Scientist: The target is a Chryseobacterium protein containing a secretion system C-terminal sorting domain, and the sequence may cover just one domain. The binder is a nanobody, numbered sequentially along its chain.

The target reads: MSLPNPTIDILNIKTDSKINSVSVVDLTGRKVNVRLDSDKVDVRSLPAGTYLINVETKDGISTEKFIKK

The starting nanobody reads: QVQLQESGGGLVQAGGSLRLSCAASGSISQILLMGWYRQAPGKQRELLASIFVDDETHYADSVKDRFTISRDNAKNTVYLQINSLKPEDTAVYYCNSLSLNDDGEFEFYWGQGTQVTVSS

Predicted structure:
């Protein structure tokens, strides 16, 4: 799995599998609400900063870091 | 489950240094990052530094010139070197970990804290 870094509006998740769910936390452990549309995650509402995203597919769970500008 | 134990706090004069330690035990293979926070009386807990499992680090702007986070994998221990201490650095310092559990959910664990007191 690969993610653009940094991102401004939309985080595109490149994966071969359907994304079942995502969850996003900031570095303090606060869960943040984002919208998943297929392979795109809308991060426009997030403050600038570093985040972790947890991506669930049929193949398992992937965790990646991304930077919001 | 992850358990965290901080140590290394104490009383120090302004301009001095301390090295804080945070030993991790339990399900340590699931840890994604560890971090150091502090909470001064009457203030909210603030993130100071984080270290990811790949050794990438992050620092709050307020401390990036004076604080250094590091890790000793053989001891499962993360350190915070805190230099050029000022009275305003007086706080309880907490270690924290962010882990991914077997269900694929983020879990957060906190230590008990270690007091750092900086006298003028």
């Amino acid at each position: 799995m690969s993610l653009p870094n940094p991102t401004i509006d939309i985080l595109n998740i490149k994966t071969d599998s359907k994304i079942n769910s995502v969850s996003v936390v900031d570095l303090t452990g606060r869960k943040v609400n984002v919208r998943l549309d297929s392979d795109k995650v809308d991060v426009r509402s997030l403050p600038a900063g570093t985040y972790l995203i947890n991506v669930e597919t049929k193949d398992g769970i992937s965790t990646e870091k991304f930077i919001k500008k | 489950q992850v358990q965290l134990q901080e140590s290394g706090g104490g009383l120090v004069q302004a301009g001095g240094s301390l090295r804080l330690s945070c030993a991790a035990s339990g399900s340590i293979s699931q840890i994604l990052l560890m971090g150091w926070y502090r909470q001064a009386p009457g203030k909210q807990r603030e993130l100071l530094a984080s270290i990811f499992v790949d050794d990438e680090t992050h620092y709050a702007d307020s401390v990036k010139d004076r604080f250094t986070i590091s890790r000793d994998n053989a001891k499962n221990t993360v350190y915070l070197q805190i230099n050029s201490l000022k009275p305003e650095d007086t706080a309880v310092y907490y270690c924290n970990s962010l882990s991914l559990n077997d269900d694929g959910e983020f879990e957060f664990y906190w230590g008990q804290g270690t007091q750092v007191t900086v006298s003028s």

Which part of the target is the site?

Colleague: It spans the target's strand residues S23 to D26, T50, L52 to N54, I61, T63 and K65, plus loop residues L27, T28, G29 and K31. All the structures are computed, as is every verdict on whether binding improves, weakens or holds. The starting nanobody has no reliable pose. Each trial is compared with the parent, the best design up to that point.

Scientist: What does F52→S, in the binder's CDR2, do?

Colleague: It is expected to hurt, so the parent stays. The substitution trades an aromatic ring for a small polar group, but neither version docks convincingly, so contacts cannot explain the result.

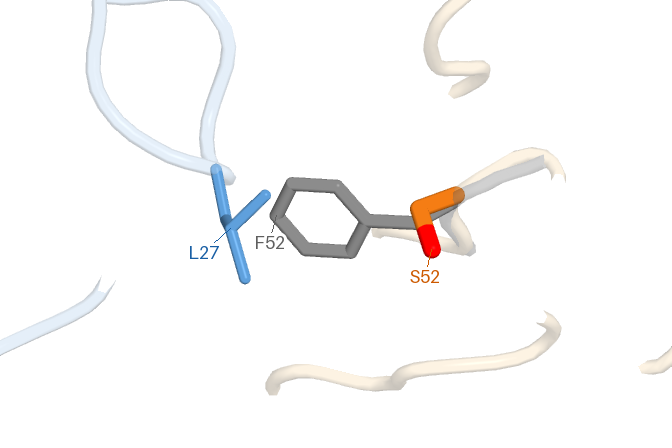
F52→S near target L27, with the old binder laid onto the new pose, the old side chain in gray, the new one in orange and target residues in blue. Here and below, any dashes link polar atoms that lie close in one sampled model; the description keeps to bonds found in a majority of the models.

Scientist: And D102→Y, in CDR3?

Colleague: Predicted binding is about the same, and the substitution is not kept. Replacing a negative charge with an aromatic ring leaves the nanobody's placement unresolved, so there is no interface to interpret.

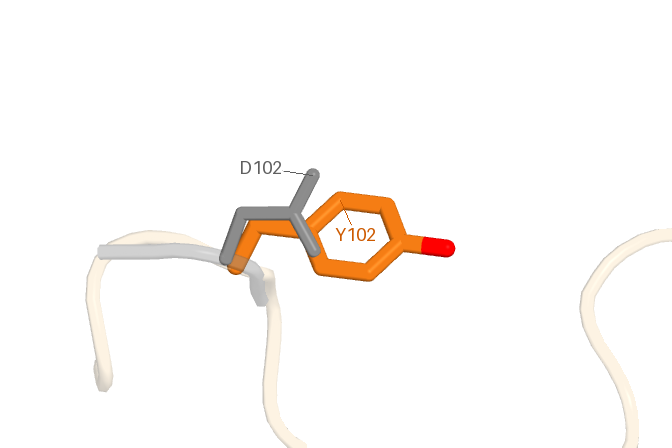
D102→Y, with no target residue close enough to be drawn.

Scientist: What about L32→I + L100→S, in CDR1 and CDR3?

Colleague: That is a predicted gain, and the pair becomes the parent. A well-defined pose appears, with binder I32 resting against target L52 and T63, and binder S100 hydrogen bonding to target N54 and T63. A small hydroxyl plausibly suits those polar partners better than leucine, which cannot make such bonds. Since the substitutions arrive together, neither can take the credit alone.

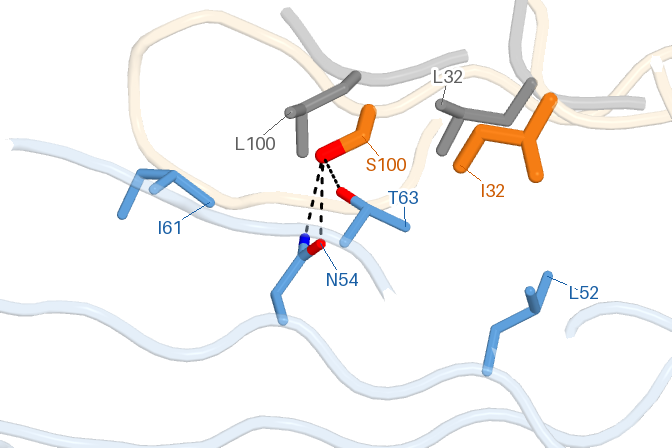
L32→I + L100→S, shown with target L52, N54, I61 and T63.

Scientist: How does S100→F fare in CDR3?

Colleague: It brings a large predicted loss and is discarded. The parent's serine hydrogen bonds to target N54 and T63, whereas with phenylalanine the whole pose becomes uncertain. The ring removes the hydroxyl and adds bulk, and either could be the problem. Leucine here also went with an uncertain pose, which suggests that large nonpolar groups fit poorly.

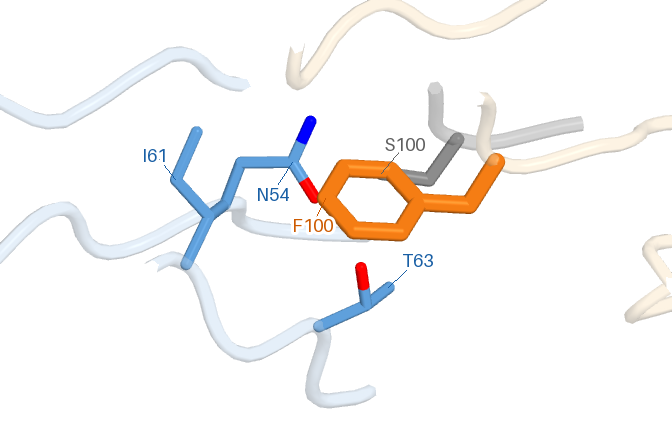
S100→F, shown with target N54, I61 and T63.

Scientist: Further along CDR3, what comes of F108→T?

Colleague: This design is predicted to bind much more tightly and takes over as the parent. The phenylalanine lay against target T28 and G29, which threonine only grazes. Meanwhile binder Y37 gains contact with target T28, binder L98 with target G29, and binder F106 with target T63, while binder L47 leaves target T28. I infer that the ring was holding the nanobody off this loop, and that a smaller residue lets the rest settle in.

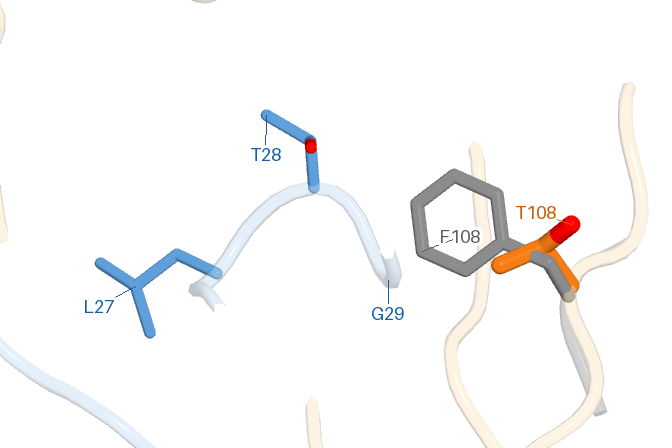
F108→T, shown with target L27, T28 and G29.

Scientist: What happens with L33→M + F52→Y, in CDR1 and CDR2?

Colleague: The pair is expected to hurt badly, so the parent stands. Binder L33 lightly touched target L27 and L52, and binder F52 sat against target L27 and K65. After the change, no dependable pose remains. Methionine is longer and more flexible than leucine, and tyrosine adds a hydroxyl to the ring. Either might disturb the fit around target L27, but this trial cannot separate them.

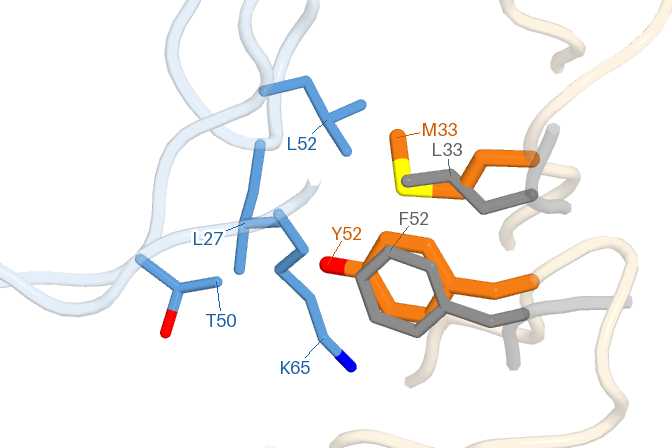
L33→M + F52→Y, shown with target L27, T50, L52 and K65.

Scientist: And L33→W by itself, in CDR1?

Colleague: The predicted loss is large, and leucine stays. Its light touch on target L27 and L52 gives way to a complex that cannot be placed with confidence. A sparse contact evidently need not mean spare room. Tryptophan may be too bulky for this spot, or may distort the binder's own loop.

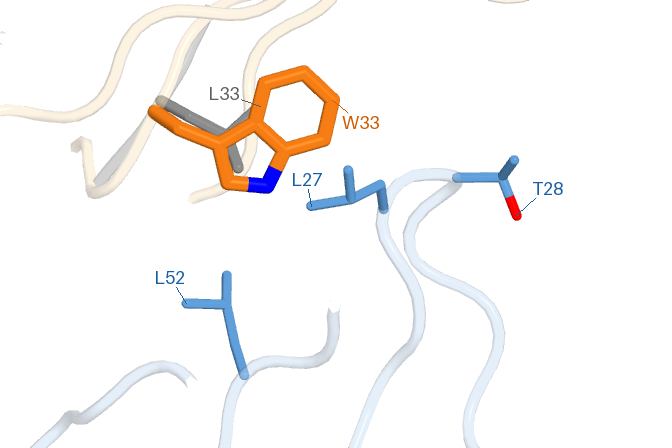
L33→W, shown with target L27, T28 and L52.

Scientist: What is the effect of E56→S, in CDR2?

Colleague: There is essentially no predicted change, and the parent keeps glutamate. Its salt bridge to target K65 becomes a hydrogen bond from serine to the same lysine. A neutral polar partner seems to be enough, perhaps because water competes with exposed charge pairs and limits their value.

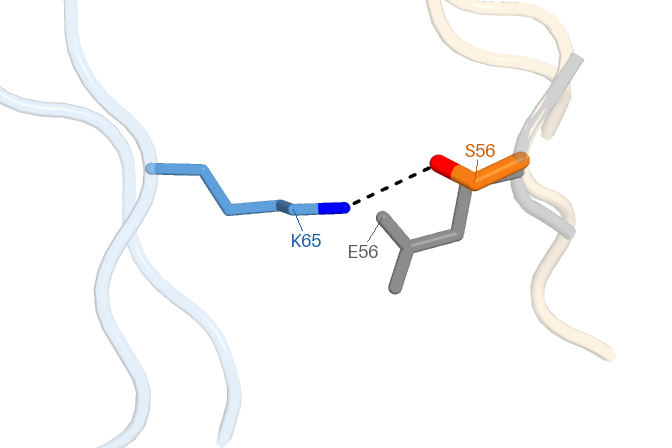
E56→S, shown with target K65.

Scientist: Also in CDR2, what about F52→I?

Colleague: It is predicted to bind about as well, and is not adopted. Phenylalanine leaned on target L27 and K65, while isoleucine just brushes K65. Binder E56 picks up packing against that lysine, and binder L98 loses its contact with target L52. The ring therefore looks dispensable when another sizeable nonpolar group replaces it. That agrees with the predicted loss for serine, though that trial had no trustworthy pose.

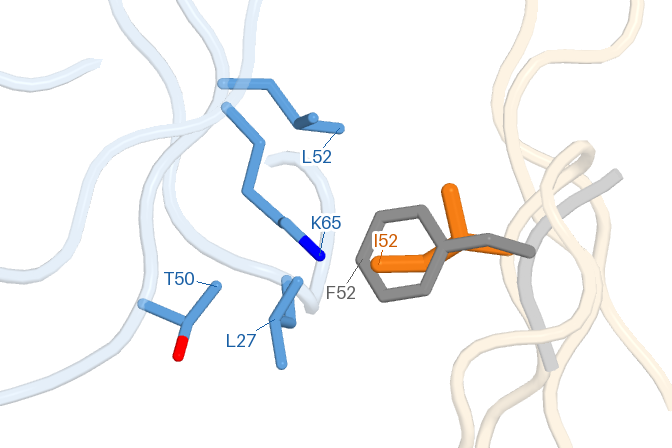
F52→I, shown with target L27, T50, L52 and K65.

Scientist: How does L98→I, in CDR3, turn out?

Colleague: It is expected to help, and it goes into the parent. Leucine contacted target G29 and L52, whereas isoleucine lies against target T28 and G29. The two side chains have the same size and similar hydrophobicity, so shape is the likely cause. Branching closer to the backbone may fit the target's loop better, where glycine allows a close approach.

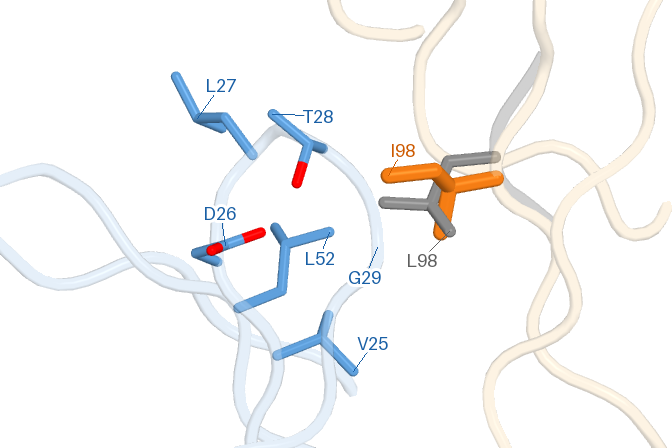
L98→I, shown with target V25, D26, L27, T28, G29 and L52.

Scientist: What does I32→A do in CDR1?

Colleague: It gives a predicted gain and is carried forward. Isoleucine touched target L52 and T63, and alanine keeps only L52. Around it, binder L33 now presses on target L27, binder F52 reaches target T50, and binder I98 reaches target L52. Binder Y37 loses target T28, and the backbone of binder G104 loses a hydrogen bond to target S23. Trimming the side chain probably lets its neighbours sit closer to the target's leucines.

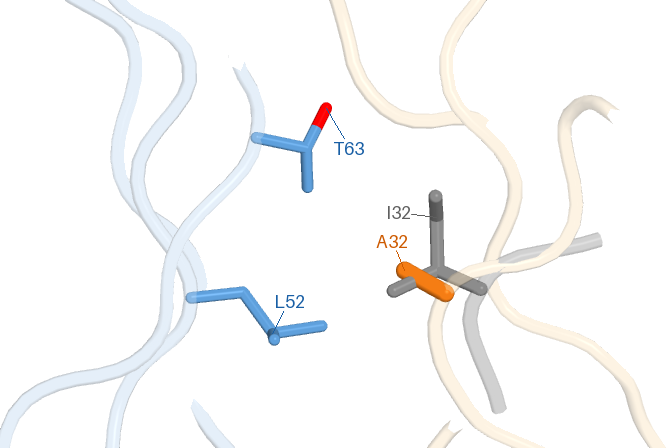
I32→A, shown with target L52 and T63.

Scientist: And F106→Y, in CDR3?

Colleague: That design is predicted to bind far more weakly, so phenylalanine remains. Both rings lie across target V25, L52, I53, N54 and T63. Tyrosine adds hydrogen bonds to target N54 and to the backbone of target I53 and N54, but binder A32 and I98 both lose contact with target L52. Accommodating the hydroxyl may shift the nanobody off that leucine, and burying a polar group also costs its bonds to water. New hydrogen bonds need not repay either cost.

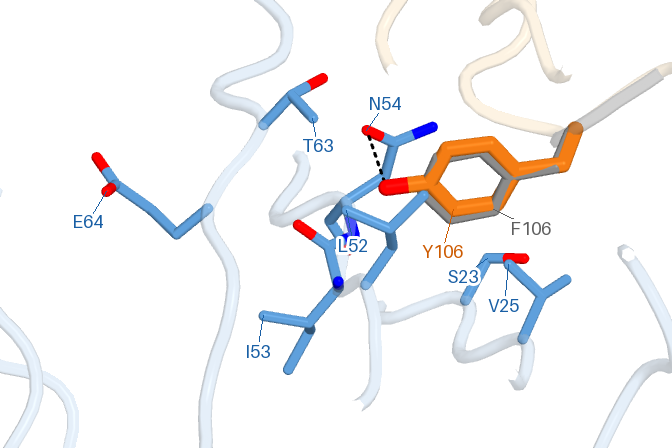
F106→Y, shown with target S23, V25, L52, I53, N54, T63 and E64.

Scientist: What comes of S100→T, in CDR3?

Colleague: The prediction is effectively level, and the parent retains serine. Threonine preserves the hydrogen bonds to target N54 and T63 and adds packing on N54, while binder F106 gains contact with target S23. The shared hydroxyl appears to be what matters, with the extra methyl merely tolerated.

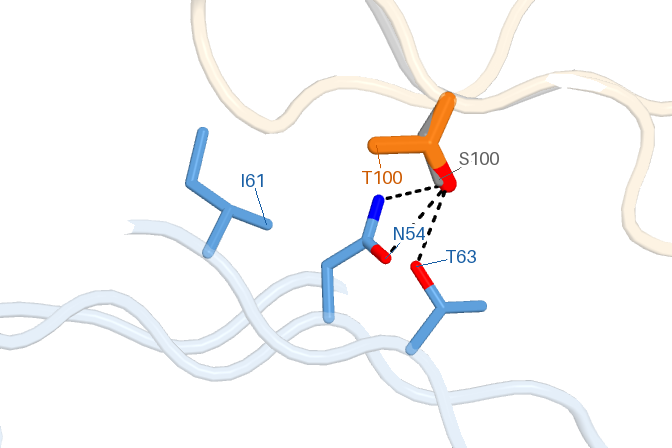
S100→T, shown with target N54, I61 and T63.

Scientist: How about I98→T, in the same loop?

Colleague: Binding is expected to weaken, and isoleucine stays. It fits against target T28, G29 and L52, whereas threonine only skims target V25, G29 and L52. Threonine also branches near the backbone, but it is smaller and more polar. Branching alone thus seems insufficient without the nonpolar bulk to fill the space.

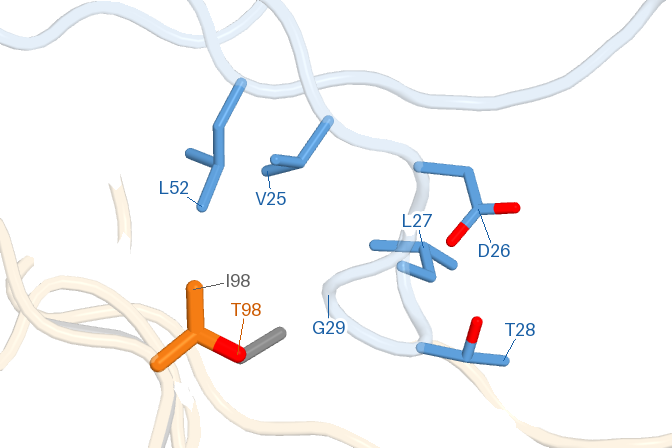
I98→T, shown with target V25, D26, L27, T28, G29 and L52.

Scientist: What does E56→S in CDR2 do on the present parent?

Colleague: It is again neutral in the predictions and is left out. Here glutamate both packs against target K65 and forms a salt bridge with it. Serine substitutes a hydrogen bond, and binder L47 gains contact with target L27. A similar result on two parents suggests that this position does not need the charge.

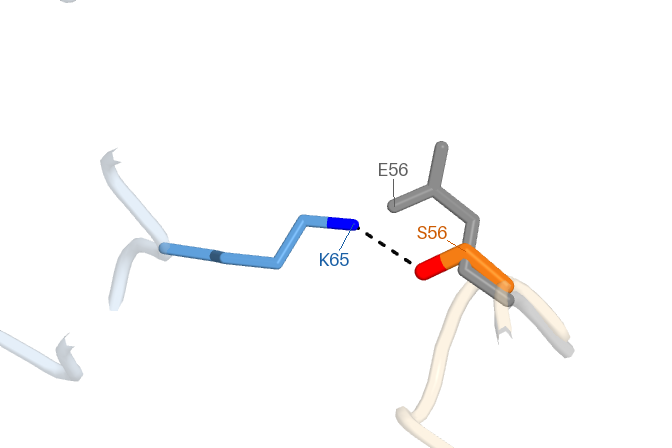
E56→S, shown with target K65.

Scientist: And M34→V, in CDR1?

Colleague: Expected binding hardly moves, so the parent is unchanged. Neither residue makes lasting contact with the target. This position usually faces into a nanobody's core, where one nonpolar residue may stand in for another without disturbing the interface.

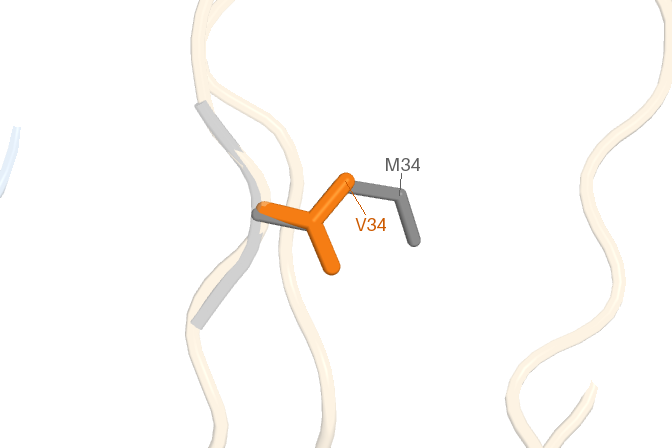
M34→V, with no target residue near enough to be drawn.

Scientist: What about S100→E + F106→W, both in CDR3?

Colleague: Together they cause a large predicted loss and are dropped. Glutamate keeps serine's hydrogen bond to target T63 but not the one to target N54. Tryptophan covers the same residues as phenylalanine and extends to target S23, hydrogen bonding with it, including its backbone. Binder I98 loses target L52, and binder E105 loses its hydrogen bond to target S23. The larger ring may displace its neighbours, as tyrosine seemed to, but the long, charged glutamate could equally be responsible.

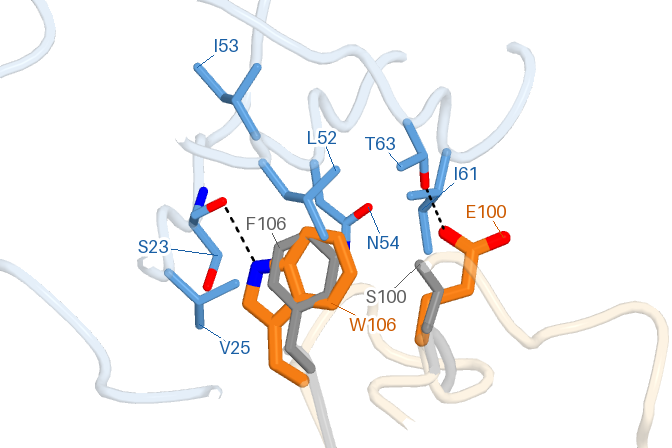
S100→E + F106→W, shown with target S23, V25, L52, I53, N54, I61 and T63.

Scientist: Which design comes out best overall?

Colleague: The one that differs from the start by L32→A + L98→I + L100→S + F108→T. It is predicted to bind far more tightly than the starting nanobody, and its interface is modelled with confidence.

Its sequence is: QVQLQESGGGLVQAGGSLRLSCAASGSISQIALMGWYRQAPGKQRELLASIFVDDETHYADSVKDRFTISRDNAKNTVYLQINSLKPEDTAVYYCNSISSNDDGEFETYWGQGTQVTVSS

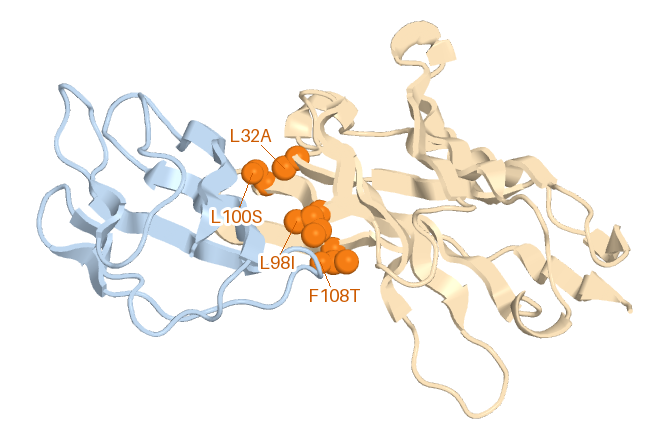
The whole final complex, with the target in pale blue, the binder in pale orange and side chains that differ from the start as orange spheres.

Scientist: So what does this target want from a binder?

Colleague: The predictions favor close nonpolar packing around target L52 and L27, bordered by polar contacts. On the binder, that means phenylalanine at 106 across the strands, isoleucine at 98 against the target's loop, leucine at 33, and phenylalanine or isoleucine at 52. Small residues are favored at binder 32 and 108, apparently because they let the others approach. Binder 100 does best with serine or threonine, bonding to target N54 and T63.

Around the edge, binder D54 and E56 pair with target K65, though serine serves as well at 56. Binder E105 engages target S23 and K31, the backbone of binder G104 bonds to target N54, and binder H58 rests on target L27. Those three and binder D54 are never varied, so their importance is untested.

The predictions argue against bulky rings at binder 33, 100 and 108, a smaller polar residue at 98, and an added hydroxyl on the ring at 106. They favor preserving the fit around target L52 over adding hydrogen bonds at its expense.